The binder covered a largely helical surface, edged by loops, on an AraC-like DNA-binding protein from Flavobacteriales.

Target sequence: MALLFTSWFVLKALKYPEFFRGVDPQLQLINDFKNKTEPKTRSEGKQNIDNSNVNLQIELLNTYMTEKKPYLDPALTMQSLATQMNMPTRELSILINSNMKQHFFDFVNTYRIENAMELLKKHSKKDSTVLEILYQVGFNSKSSFNTAFKKHTALTPTEYRNTFYKTD

Starting binder, a helical miniprotein of 77 residues: NNADAIEKIAQIRELKILVRRVVKRFKKKGGKDKEGQRVILLAIEAKFKIRRTPDIQKARRAFRRAKRKAEEWLRNN

Modelled complex:
């Protein structure tokens, strides 16, 4: 079980090798932008620029989550995500917690649940079990997956899949 | 923007309530109504979009569309 689980993560990393190469230009833009926002003058004009910079940072974060799918790693943390994006952990924490008003694991889990919804729609019960899907999208227990899935969809994973495959 | 974030939290909360109402009635009707299915999916997708977008106008459009569809379905079912 543990060896197969570990091998599954290695296979995912091999399947998406460009994740690590394609983020450097976007991360450099975020770092450059952050460094230039340190001056303590002209709050009104600065606030309009700072809001646009925050919005750009949010869009870059959402794009990274969608394209590179770091949430597939069940061990993802604020620190490891910040490292992947080549930014200070504190700055990413401010972006997610303060600017987006989200807890880190809720933020990450919305992507995991959305990906699980895609897989449940695409694959019938005969193709993939709910257990296989929850591990594939970055959960490591049925309990945490079922709780998060119902929290975000109001359905159990089985109820959601049945919507598409009409079980008797 | 703090005001935008507060509005989005309220939008997500209201859609959560609507989704629960639609799901409850969808199940009561046997879970076979394709329009109810589409309404449920639209509302769930709208909640994800509202959480993620920094653009309040995109959030408002997603919220209004999902809310309208859910309320129309509830009126007719």
């Amino acid at each position: 079980m543990a060896l197969l689980f570990t091998s599954w993560f290695v296979l995912k990393a091999l399947k998406y090798p460009e994740f690590f190469r394609g983020v450097d230009p976007q991360l450099q833009l975020i770092n450059d932008f952050k460094n230039k926002t340190e001056p303590k003058t002209r709050s009104e004009g600065k606030q309009n620029i700072d809001n646009s910079n925050v919005n750009l940072q949010i869009e870059l974060l959402n794009t990274y989550m969608t394209e590179k799918k770091p949430y597939l790693d069940p061990a993802l943390t604020m620190q490891s995500l910040a490292t992947q994006m080549n930014m200070p952990t504190r700055e990413l924490s401010i972006l997610i917690n303060s600017n987006m008003k989200q807890h880190f694991f809720d933020f990450v889990n919305t992507y995991r649940i959305e990906n699980a919804m895609e897989l449940l729609k695409k694959h019938s019960k005969k193709d993939s079990t709910v257990l296989e899907i929850l591990y594939q999208v970055g959960f490591n227990s049925k309990s945490s997956f079922n709780t998060a899935f119902k929290k975000h969809t109001a359905l159990t994973p089985t109820e959601y899949r049945n919507t598409f495959y009409k079980t008797d | 923007n703090n005001a935008d974030a507060i509005e989005k939290i309220a939008q997500i909360r209201e859609l959560k309530i609507l989704v629960r109402r639609v799901v409850k009635r969808f199940k009561k009707k046997g879970g076979k109504d394709k329009e109810g299915q589409r309404v449920i999916l639209l509302a769930i997708e709208a909640k994800f979009k509202i959480r993620r977008t920094p653009d309040i106008q995109k959030a408002r459009r997603a919220f209004r569309r999902a809310k309208r569809k859910a309320e129309e379905w509830l009126r007719n079912n």

Every structure and effect described here was computed by a prediction model, and none was measured. Each trial mutated the running best, initially the starting binder. Mutated residues always belong to the binder, and the partners they touch to the target.

Trial 1 put tyrosine in place of both Lys34 and Phe48 on helix 2. Lys34 had no lasting partner, while Phe48 lay against Thr110, Glu114, Met117 and His152. The prediction was that binding weakened greatly. No reliable arrangement of the complex emerged, so contacts could not explain the loss.

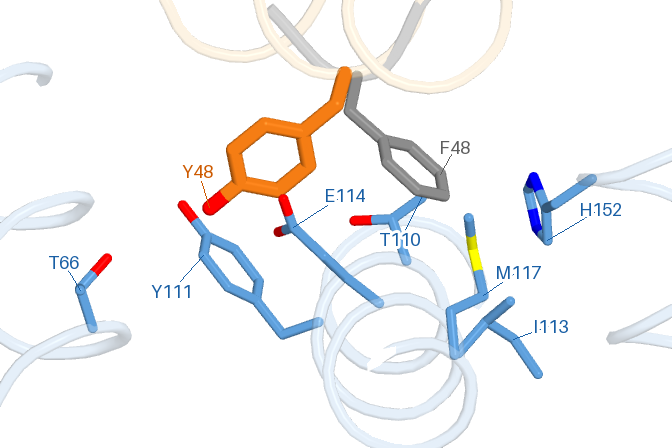
Tyrosine (orange) in place of Phe48 (gray), overlaid on the earlier pose, with target residues (blue) including Thr110, Glu114, Met117 and His152. Only one of the repeated predictions is pictured each time, with dashes for its possible hydrogen bonds; the description keeps to bonds found in a majority of the models.

Trial 2 put glutamine in place of Asn2, which hydrogen-bonded to Lys101 from helix 1, and histidine in place of Pro54, a loop residue resting on Asn55, Ile58 and Glu59. What followed was a large impairment of predicted binding. Glutamine only grazed Lys101, histidine kept just Asn55, and binder Arg51 lost its backbone hydrogen bond to Gln102. Either mutation may have loosened this end of the interface.

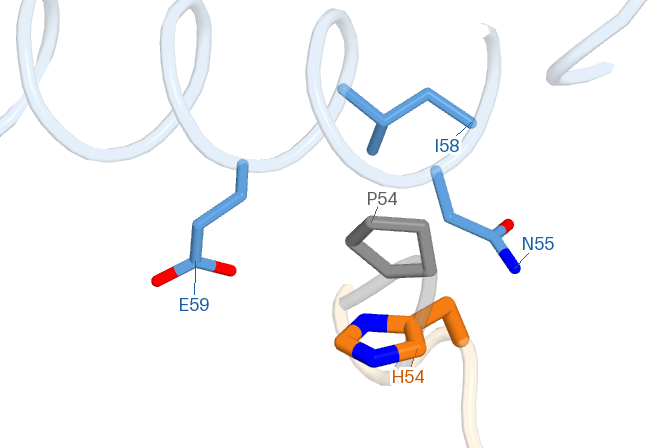
Histidine in place of Pro54, beside target Asn55, Ile58 and Glu59.

Trial 3 put tyrosine in place of Arg20, which brushed Ala154 from helix 1, and tryptophan in place of Phe48, over the patch around Met117. The design ended up a much weaker binder in the model. Tyrosine met Ala154 and hydrogen-bonded to the Lys150 backbone, but tryptophan lost Met117, and binder Arg52 lost its hydrogen bonds to Thr110. The larger ring may have disturbed its neighbour.

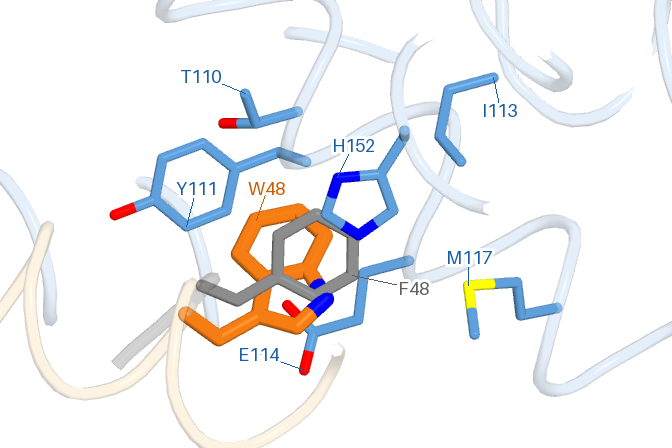
Tryptophan in place of Phe48, near target Thr110, Glu114, Met117 and His152.

Trial 4 put serine in place of that same Phe48 and asparagine in place of Arg52, one turn along. The arginine had touched Asn62, Thr110 and Tyr111 and formed a salt bridge with Glu114. Given these mutations, the binder was expected to bind far worse. It could not be placed with confidence, plausibly because short polar side chains supplied neither the ring's surface nor arginine's reach.

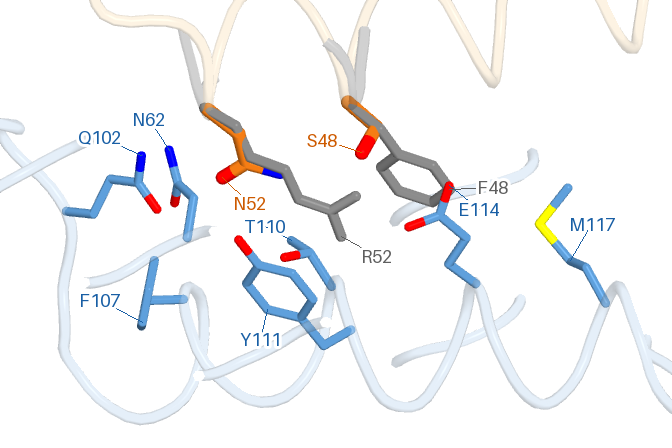
Serine in place of Phe48 and asparagine in place of Arg52, overlaid on the earlier pose near target Asn62, Thr110, Tyr111 and Glu114.

Trial 5 put tyrosine in place of Glu45 on helix 2 and glutamate in place of Arg65 on helix 3. Neither original residue had a steady partner. This design was predicted to bind far more tightly and became the running best. Tyr45 lay against Glu114 and Met117 and hydrogen-bonded to Glu118, Glu65 made no lasting contact, and binder Lys32 reached Asp168. Adding a ring or removing a negative charge near the target's glutamates may have helped, though neither mutation was tested alone.

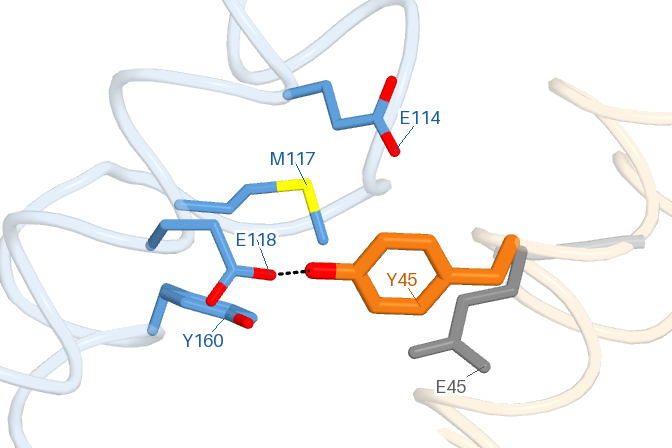
Tyrosine in place of Glu45, near target Glu114, Met117, Glu118 and Tyr160.

Trial 6 put tyrosine in place of both Arg20, still brushing Ala154, and Phe48, then seated on Thr110, Glu114 and Met117. The model's verdict was that binding weakened sharply. Tyr20 settled on Ala154 and Tyr48 kept the old ring's partners, but binder Arg52 lost a hydrogen bond to Thr110 and Lys32 left Asp168. As with tryptophan, extra bulk at position 48 may have unsettled the arginine.

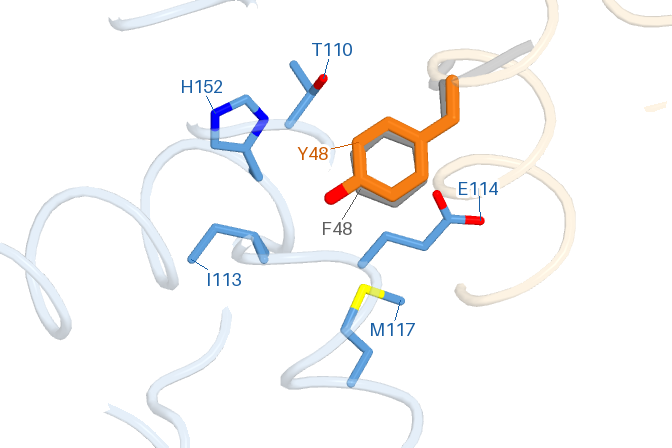
Tyrosine in place of Phe48, near target Thr110, Ile113, Glu114 and Met117.

Trial 7 put methionine in place of Lys27, salt-bridged to Glu159 from helix 1, and isoleucine in place of Lys32, a loop residue hydrogen-bonded to the Asp168 backbone. The computed consequence was severe impairment. With no dependable pose, the cause stayed uncertain, although removing positive charges near acidic partners was a candidate.

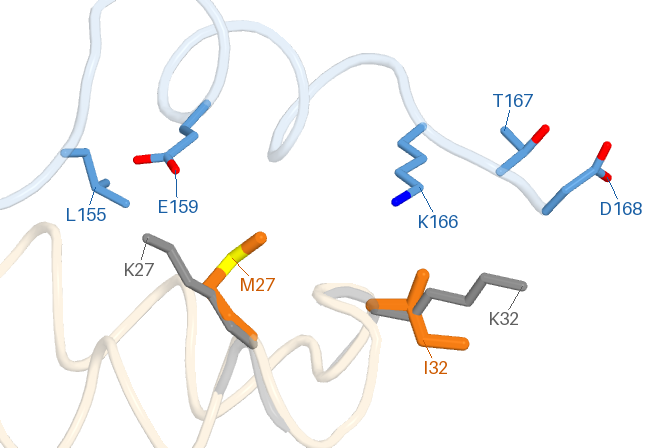
Methionine in place of Lys27 and isoleucine in place of Lys32, overlaid on the earlier pose near target Glu159 and Asp168.

Trial 8 put valine in place of Ile44, which touched Met117 and Thr153 from helix 2, and lysine in place of Arg52, partner to Asn62, Thr110, Tyr111 and Glu114. The swap left a much weaker predicted binder. Valine kept both partners, and lysine kept the salt bridge but lost the hydrogen bonds to Thr110. Charge alone was perhaps insufficient, since arginine's flat, branched tip can bridge several acceptors more readily than lysine's amine.

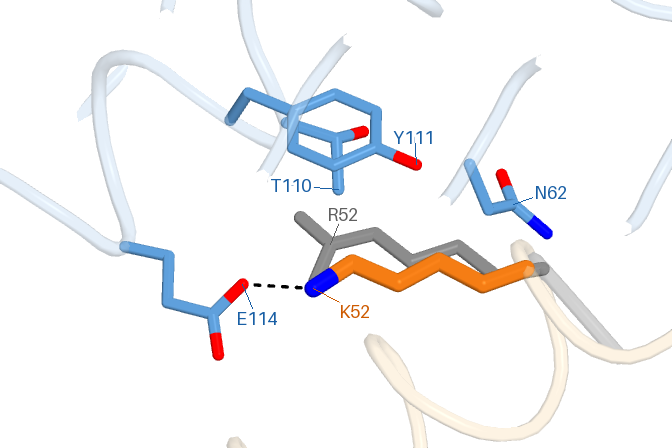
Lysine in place of Arg52, near target Asn62, Thr110, Tyr111 and Glu114.

Trial 9 put alanine in place of Val23, which leaned on Leu155 from helix 1, and valine in place of Ile40, which skimmed it from helix 2. So altered, the design was expected to bind far worse. Both new residues only grazed Leu155, and binder Gln37 lost a hydrogen bond to Thr163. Smaller side chains probably left the hydrophobic leucine less well covered.

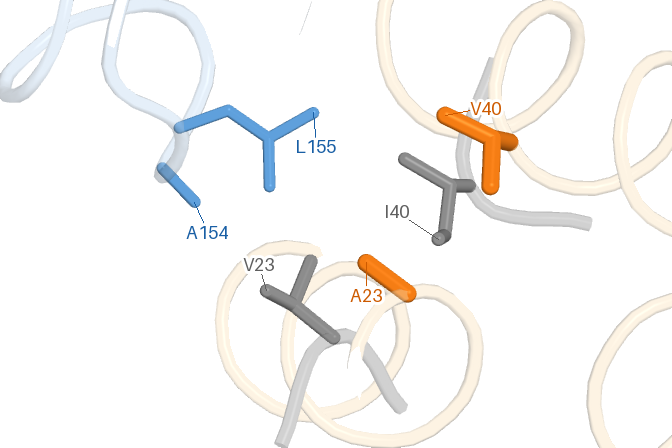
Alanine in place of Val23 and valine in place of Ile40, near target Ala154 and Leu155.

Trial 10 put phenylalanine in place of Val19, lightly touching Thr153 and Ala154 from helix 1, and alanine in place of Lys27, the partner of Glu159. Modelled binding was much looser. The ring rested on Thr153 and Ala154, but the salt bridge vanished, as did the hydrogen bond from binder Lys47 to the His152 backbone. The added packing apparently did not repay the polar losses.

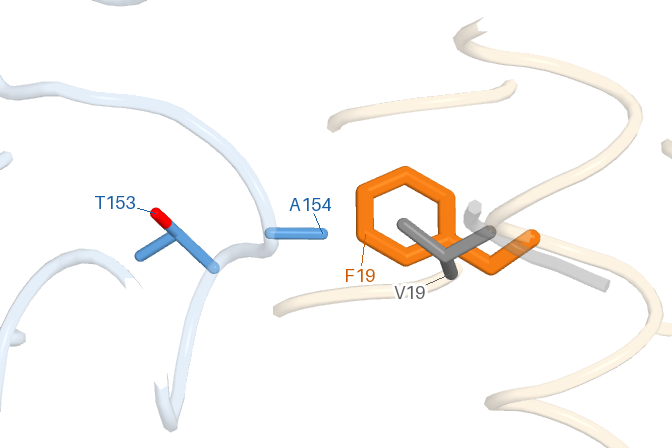
Phenylalanine in place of Val19, beside target Thr153 and Ala154.

Trial 11 changed helix 2, with phenylalanine in place of Gln37 and aspartate in place of Lys47. Gln37 had hydrogen-bonded to Thr163 and touched Phe164, while Lys47 had bonded to the His152 backbone. The forecast was greatly weakened binding. The binder shifted, and neither new residue found a steady partner, perhaps because neither side chain could donate the original hydrogen bonds.

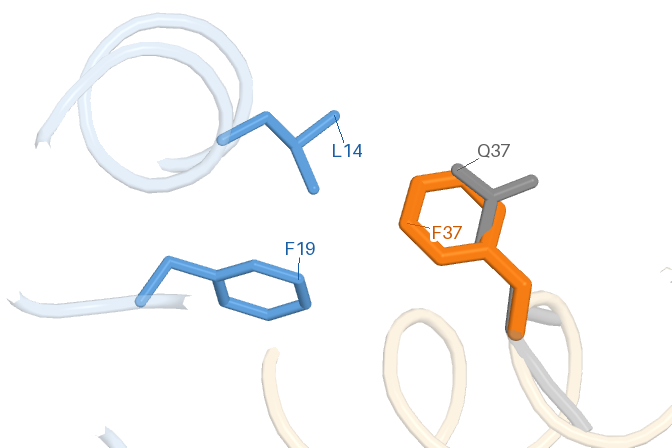
Phenylalanine in place of Gln37, with the old binder overlaid on the new pose and target Leu14 and Phe19 drawn.

Trial 12 changed helix 1, with histidine in place of Ala5, which touched Lys101, and phenylalanine in place of Val23, which touched Leu155. What followed was an enhancement of predicted binding, making this the running best. His5 kept Lys101, and Phe23 spanned Leu155 and Glu159. Binder Val19 closed onto Ala154 and Leu155, and Lys16 bonded to the Lys151 backbone. Fuller coverage of this target loop may explain the gain, though the mutations were not separated. Binder Lys27 lost its salt bridge, so that bridge was dispensable here.

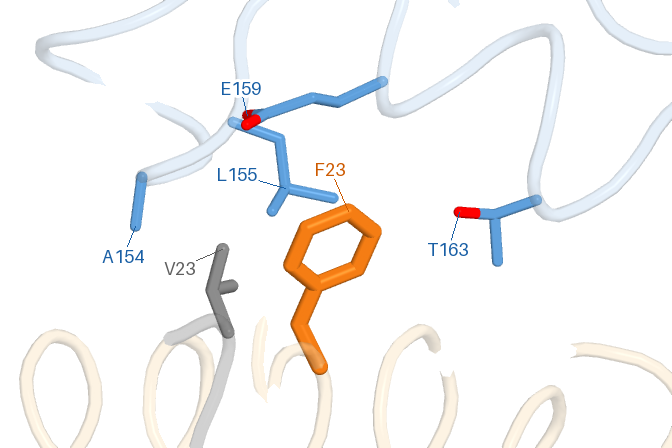
Phenylalanine in place of Val23, near target Ala154, Leu155, Glu159 and Thr163.

Trial 13 put tryptophan in place of Phe26, against Thr163 from helix 1, and glutamate in place of Leu41, against Tyr160 and Phe164 from helix 2. The design ended up with about the same predicted binding and was not carried forward. Both positions kept their partners, and Glu41 added a salt bridge to Lys121 and a hydrogen bond to Tyr160. These may merely have offset the cost of partly burying a charge.

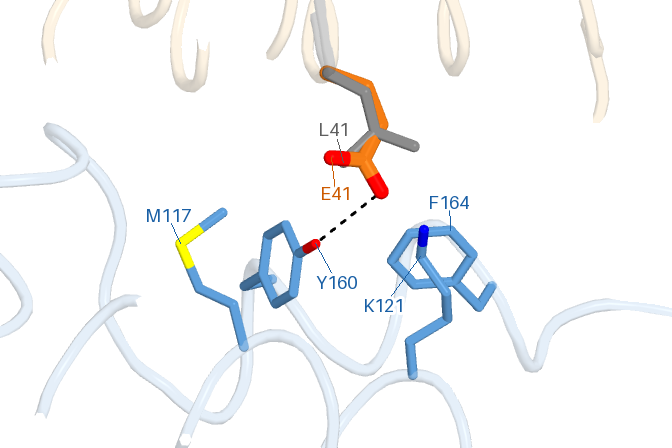
Glutamate in place of Leu41, near target Lys121, Tyr160 and Phe164.

Trial 14 put serine in place of Tyr45, then touching Glu114 and Met117, and methionine in place of Lys47, bonded to the His152 backbone. The variant was expected to bind much like the running best, which was retained. Serine had no steady partner, but Met47 and binder Phe48 reached Thr153, and binder Arg51 bonded to the His152 backbone. Either these contacts compensated for the ring, or the earlier gain owed more to removing Glu45 than to adding tyrosine.

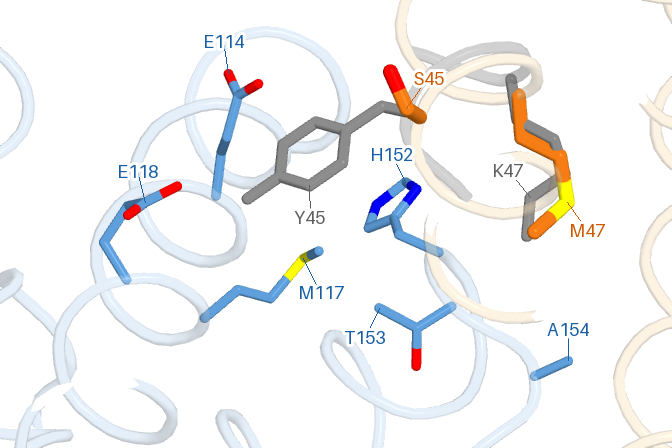
Serine in place of Tyr45 and methionine in place of Lys47, near target Glu114, Met117, His152 and Thr153.

Trial 15 put methionine in place of Asn2, hydrogen-bonded to Lys101, and alanine in place of Phe48, seated on Thr110, Glu114, Met117 and His152. Computed binding was far looser. Methionine touched Lys101 without the hydrogen bond, alanine only skimmed Glu114 and His152, and binder Arg52 lost its bond to the Thr110 backbone. Removing the ring probably left a gap in the interface.

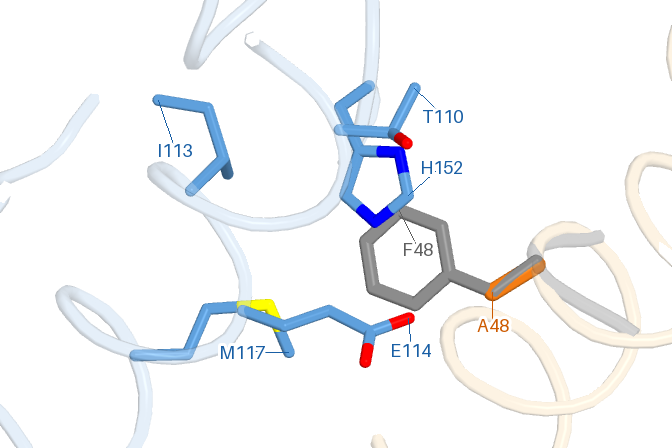
Alanine in place of Phe48, near target Thr110, Glu114, Met117 and His152.

The best design overall came from trial 12, with histidine in place of Ala5, phenylalanine in place of Val23, tyrosine in place of Glu45 and glutamate in place of Arg65. Its interface was modelled with confidence, and it was predicted to bind far better than the start.

Final sequence: NNADHIEKIAQIRELKILVRRVFKRFKKKGGKDKEGQRVILLAIYAKFKIRRTPDIQKARRAFREAKRKAEEWLRNN

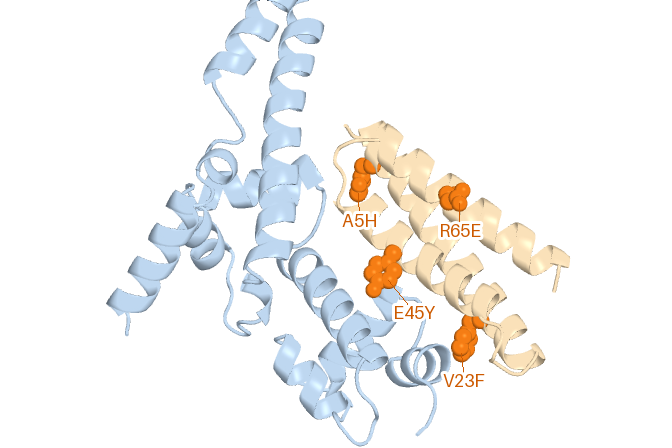
The final complex, with the target pale blue, the binder pale orange and side chains that differ from the start as orange spheres.

For this target, the predictions favored phenylalanine at binder position 48, over Thr110, Glu114 and Met117, beside arginine at 52, linking Thr110 and Glu114. Every variant altering either fared far worse, although mutations always came in pairs. They also favored a large hydrophobic residue at 23 over Leu155, an uncharged residue at 45 near the target's glutamates, and retaining binder Asn2, Gln37 and Pro54 at the edges. Positions 26 and 41 tolerated replacements that preserved their packing, and 47 tolerated methionine. The changes to avoid, by these predictions, were resizing the ring at 48, shortening the side chain at 52, trimming the cover over Leu155, and giving up polar contacts without compensation.